Student: The target is a DNA methyltransferase: MRLFPDLWPFGDLPPHSFDFIMADPPWKMQEWSDNGDKSKSTQSKYRLMPLEDIKALPVLDLAAPNCLLWLWATNPMLPQALDVLHAWGFEFATAGSWMKTTRNGKQAFGTGYIFRTSNEPILIGKRGEPKTTRSVRSSFPGLAREHSRKPEEGYREAERLMPRARRLELFSRTNRAGWTTWGDEAGKFGEAA
The starting minibinder is: MKMYALDKNGKKVYFAMDGMNADDPETKEILKNFEKSLIYRGISKKDAKKIAKEAIELIKELQ

Predicted starting complex, target first:
Amino acid sequence: MRLFPDLWPFGDLPPHSFDFIMADPPWKMQEWSDNGDKSKSTQSKYRLMPLEDIKALPVLDLAAPNCLLWLWATNPMLPQALDVLHAWGFEFATAGSWMKTTRNGKQAFGTGYIFRTSNEPILIGKRGEPKTTRSVRSSFPGLAREHSRKPEEGYREAERLMPRARRLELFSRTNRAGWTTWGDEAGKFGEAA
Amino acid sequence: MKMYALDKNGKKVYFAMDGMNADDPETKEILKNFEKSLIYRGISKKDAKKIAKEAIELIKELQ
Repeated sequence: MRLFPDLWPFGDLPPHSFDFIMADPPWKMQEWSDNGDKSKSTQSKYRLMPLEDIKALPVLDLAAPNCLLWLWATNPMLPQALDVLHAWGFEFATAGSWMKTTRNGKQAFGTGYIFRTSNEPILIGKRGEPKTTRSVRSSFPGLAREHSRKPEEGYREAERLMPRARRLELFSRTNRAGWTTWGDEAGKFGEAA
Repeated sequence: MKMYALDKNGKKVYFAMDGMNADDPETKEILKNFEKSLIYRGISKKDAKKIAKEAIELIKELQ
């Protein structure tokens, strides 16, 4: 016998079945310069997951034979995000960018040590030869919301990119029609309406 | 039940069998895709078919 029992971290998700996977891993979040008291900061609400644990997830085993990976990243963690994409078993294909906007439609003026952050990168990986509509630009504006939520525009652009895909969101914090979701906060605290 | 086979480098390729029926079209599609994943990961076409057939037989025994 060449089959062996093991644990599958994705619960009831069907393996080898998704044509499109969007992921927003919990890149390390903690209070800067803090002596370790995280229980009273806003950052203590977010689960930390070591990079090696993220890389170890068998994400390729969720992918159909032709699958596009959309990996949200941050600019400081871009090298690590590329390592994750490769560790998951995808081939790097290209990159995109979310231009963060305020409610007034202006570019965000965020934090940062060199720039004031106004964008987040997107790494695109592939398995096989996934097909797209070729109608979606690699950059798009989107409203920056609280608690590092990804913009509505990101989901809409992804849907335009592959409108008939079986879509999965990993590390999800919300539910959305047409998307299968997985993550510690997916629907667990979901009072999105 | 979650199962795995090993690829050419000794790394796990996962397959899930929970609640599957061997005659369901969805089960057949997942098994076909599992076979393709094994081939993609360097398993010969002949061996990948054998492993997928073993998976079908296990599903039949458990259903």

Tutor: Every structure and binding outcome here is predicted from a modelled interface, not measured.

Student: The first step is K12W+A16W+F34N. On the target, binder K12 forms a salt bridge with D6, A16 touches P15, and F34 meets L3 and H16. What happens?

Tutor: The modelled interface deteriorates sharply, and the start remains the working design. The variant cannot be placed reliably. Lost charge, crowding or lost hydrophobic contact could each be responsible.

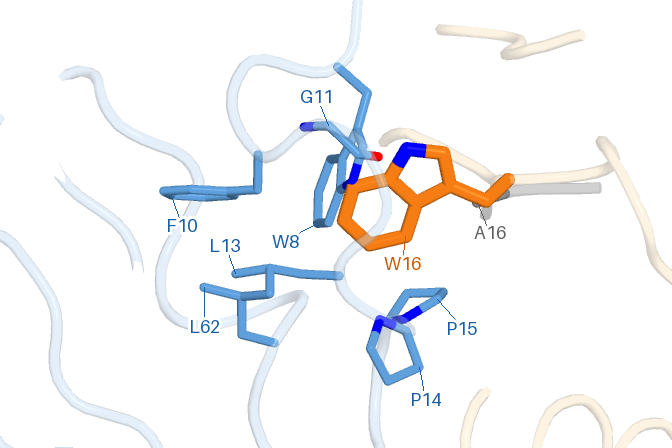
A16W overlaid on the earlier pose near target W8 and P15, with the old side chain gray, the new one orange and target residues blue. In every panel, a dashed line is a polar contact in that particular model; the text goes by what most predictions agree on, which may be fewer bonds.

Student: What about R41S? This arginine, in the binder's first helix, pairs with target D61.

Tutor: The modelled interface deteriorates, so R41 stays. Serine makes no lasting target contact, probably being too short to reach the carboxylate.

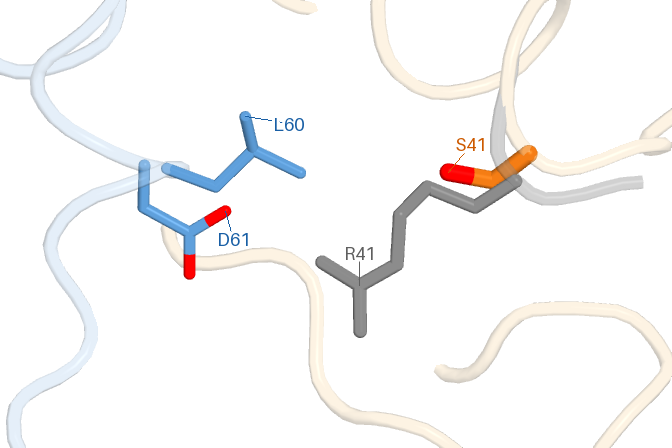
R41S beside target L60 and D61.

Student: And V13H, where the second strand's valine grazes target H16 and D61?

Tutor: A large deterioration follows, and valine is kept. No dependable pose emerges, and such light contacts do not explain why. Histidine may suit the strand less well.

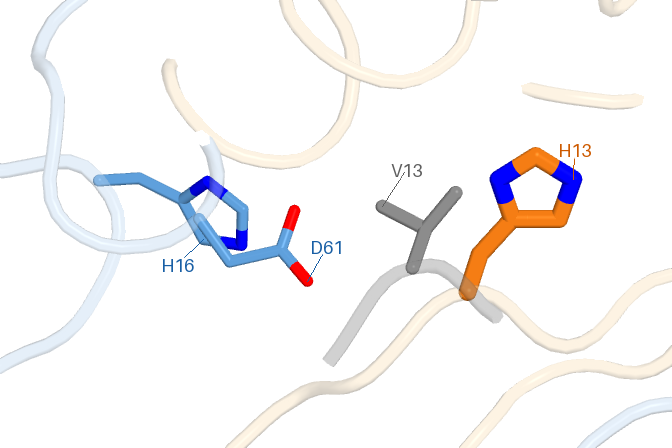
V13H overlaid on the earlier pose, with target H16 and D61.

Student: How does R41L fare, replacing the arginine that pairs with target D61?

Tutor: It makes the modelled interface deteriorate and is dropped. Leucine only brushes target L60, and binder F34 loses target L3. A faint hydrophobic contact apparently cannot replace the salt bridge.

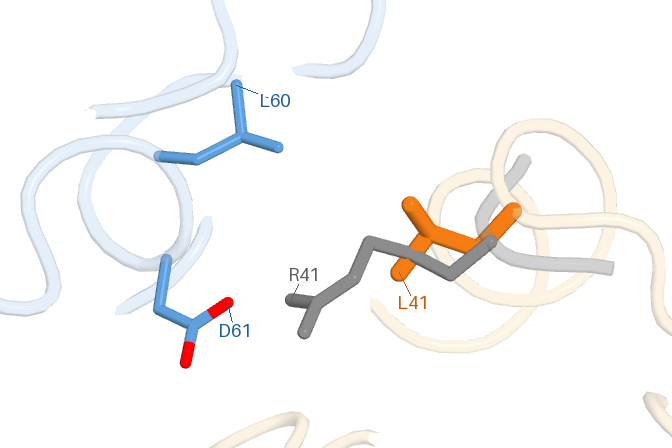
R41L beside target L60 and D61.

Student: And R41Y, at that same partner of target D61?

Tutor: The modelled interface improves greatly, making this the working design. Tyrosine rests against target L60 and hydrogen-bonds to D61, plausibly combining reach and polarity as neither serine nor leucine can. Elsewhere, binder M17 gains target D12 and L13, while binder M3 loses target L3, F4 and P5.

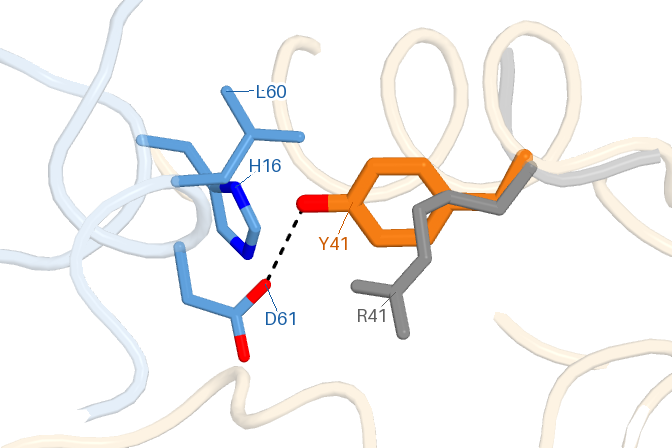
R41Y among target H16, L60 and D61.

Student: Next is F15W+N33M+S37Y. Binder F15 touches target L3. In the first helix, N33 hydrogen-bonds to the backbone of target H16, and S37 to target H16 and R127.

Tutor: The modelled interface deteriorates severely, so none is retained. There is no trustworthy pose. Larger side chains may disrupt those hydrogen bonds, but this step cannot separate the replacements.

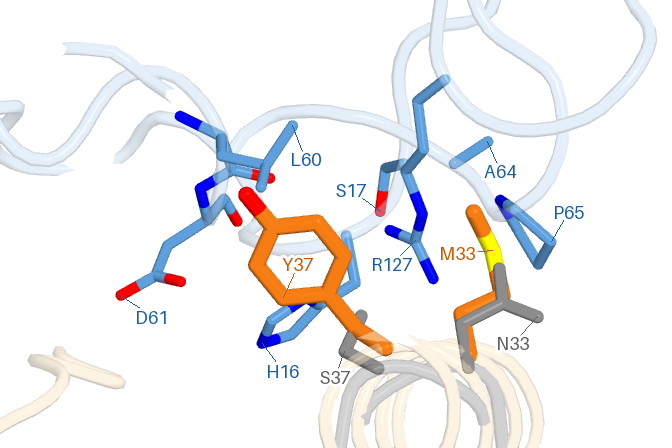
S37Y and N33M overlaid on the earlier pose, near target H16, P65 and R127.

Student: What does N33M do alone? Besides its hydrogen bond, the asparagine lies against target H16 and P65.

Tutor: Again the deterioration is large, with no reliable placement, and N33 stays. This replacement is damaging by itself, probably because methionine lacks the amide that bonds to the target backbone.

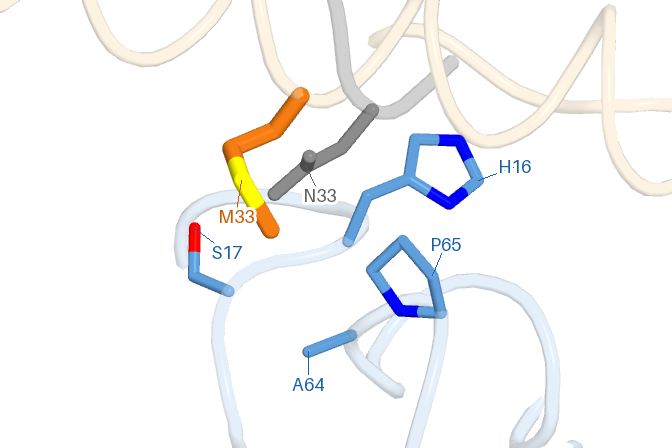
N33M near target H16, S17, A64 and P65.

Student: Then K2T+D18K+Y41R? Binder K2, in the first strand, pairs backbones with target D6 and touches L7. Loop residue D18 pairs backbones with target G11, and Y41 contacts target L60 and D61.

Tutor: The modelled interface improves, and all three enter the working design. T2 keeps the backbone bond and meets target W8, while K18 and R41 form salt bridges with target D12 and D61 respectively. Binder M3 regains its contacts as M17 loses its own. A positive charge near target D12 plausibly helps, though no replacement is isolated here.

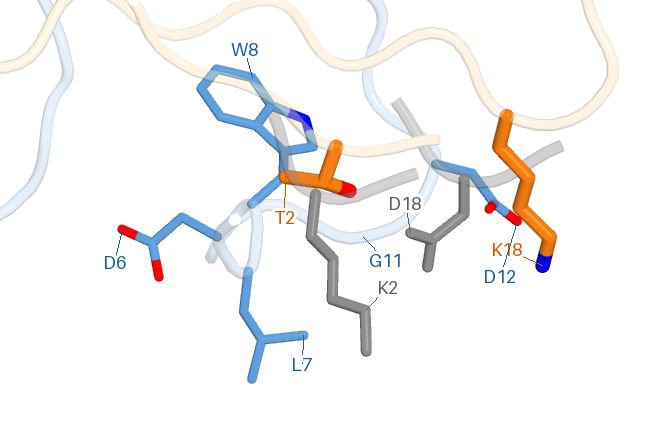
K2T and D18K with target D6, W8, G11 and D12.

Student: What of F15L? This second-strand phenylalanine now has no consistent target contact.

Tutor: Leucine improves the modelled interface and is carried forward. It only skims target P15 and H16, so contacts explain little. The smaller side chain may let the binder settle better.

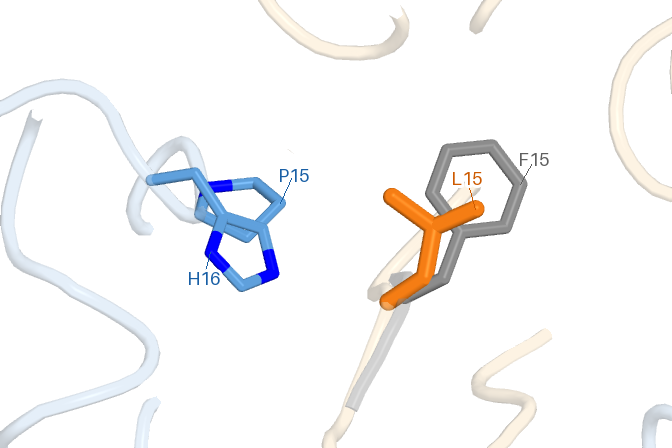
F15L beside target P15 and H16.

Student: How about K18H, at the loop's salt bridge with target D12?

Tutor: The modelled interface deteriorates greatly, so lysine remains. Histidine lies against target P15 instead, the pose shifts, and binder Y14 loses its backbone bonds to target H16 and D61. Mostly uncharged, histidine probably cannot hold the loop at D12.

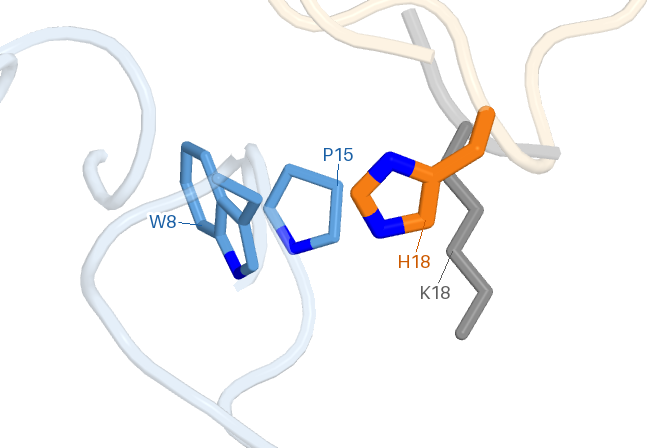
K18H near target W8 and P15, with the old binder overlaid on the new pose.

Student: And Y14L? This second-strand tyrosine hydrogen-bonds to target D6 and nestles against D6, W8, P58 and D61.

Tutor: The modelled interface is essentially unchanged, and the working design keeps tyrosine. Leucine preserves that packing and the backbone bonds to target H16 and D61, suggesting the hydroxyl's bond is dispensable.

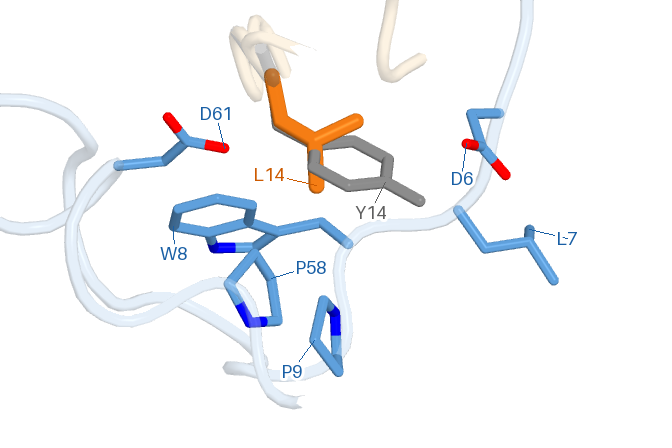
Y14L among target D6, W8, P58 and D61.

Student: Next is M3F+Y4V+M17L. Binder M3 touches target L3, F4 and P5. Binder Y4 pairs backbones with target F4 and covers F4, P5 and D6, while loop residue M17 has no stable target partner.

Tutor: The modelled interface holds about level, so these are not adopted. Binder F3 keeps methionine's contacts, V4 keeps the backbone bond but loses target P5, and L17 stays unengaged. The strand seems tolerant while its pairing survives.

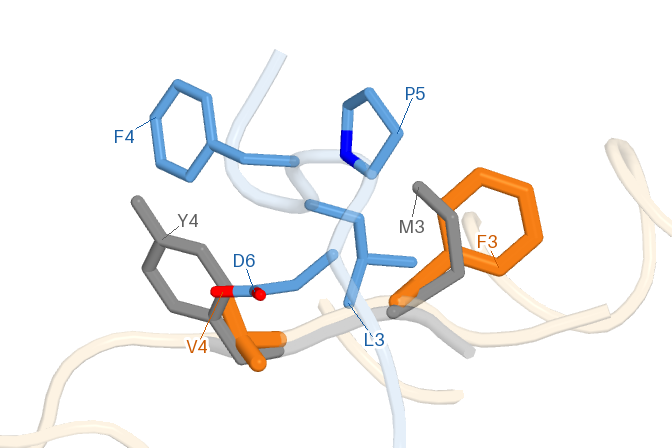
Y4V and M3F along target L3, F4, P5 and D6.

Student: What about A55V, where the second helix just reaches target L3?

Tutor: Here the modelled interface deteriorates, and alanine stays. Valine meets L3 more fully, but binder F34 loses that residue and binder M20 loses target P15. The extra bulk may displace existing contacts.

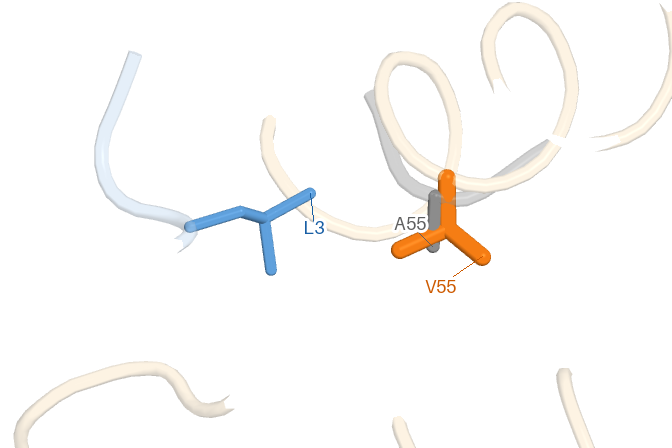
A55V beside target L3.

Student: And Y4H+D7E+I43Y? Binder Y4 lies along target F4, P5 and D6, whereas D7 in the first strand and I43 in a loop make no persistent target contact.

Tutor: The deterioration is large, leaving the working design as it is. No credible pose results. Histidine could weaken the strand's packing, or the other replacements could disturb the fold.

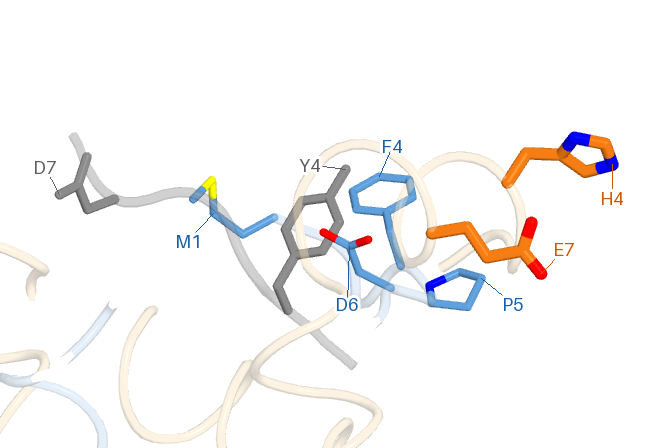
Y4H and D7E overlaid on the earlier pose, with target M1, F4, P5 and D6.

Student: What does Y4M do, at the residue whose backbone pairs with target F4?

Tutor: The modelled interface deteriorates, so tyrosine is retained. Methionine still touches F4 but pairs backbones with target R2, while binder T2 moves from target D6 to F4. The strand appears to slip by two residues into a less favorable register.

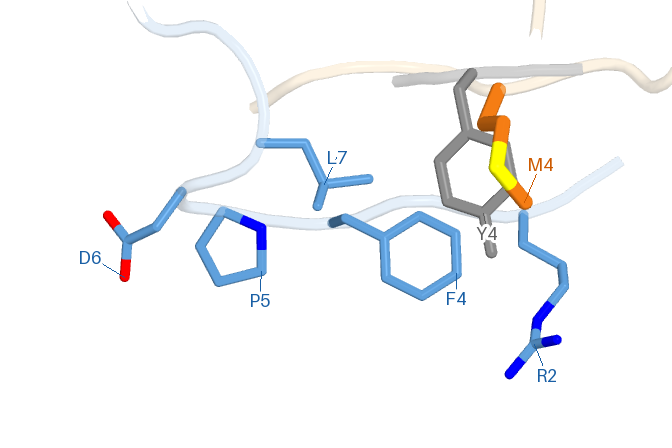
Y4M along target R2, F4, P5 and D6.

Student: Which design comes out best overall?

Tutor: The one carrying K2T+F15L+D18K, whose modelled interface is greatly improved over the start: MTMYALDKNGKKVYLAMKGMNADDPETKEILKNFEKSLIYRGISKKDAKKIAKEAIELIKELQ

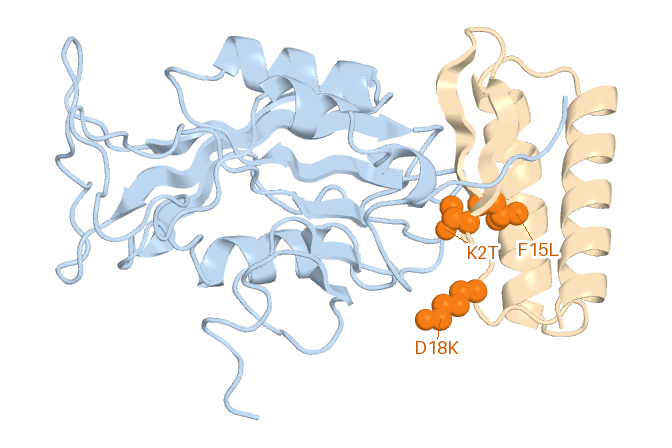
The whole final complex, target pale blue and binder pale orange, with side chains that differ from the start as orange spheres.

Student: So what does this target want from a binder?

Tutor: The predictions favor a first strand whose positions 2 and 4 pair backbones with target D6 and F4, and tyrosine or leucine at 14 against target W8 and P58. They favor asparagine at 33 for the backbone of target H16, lysine at 18 for target D12, and leucine over phenylalanine at 15. Position 41 does best with a long side chain that bonds to target D61. Tyrosine wins the direct comparison, although the best design carries arginine.

They disfavor serine or leucine at 41, methionine at 4 or 33, histidine at 13 or 18, and valine at 55, where a gained contact comes with the loss of others.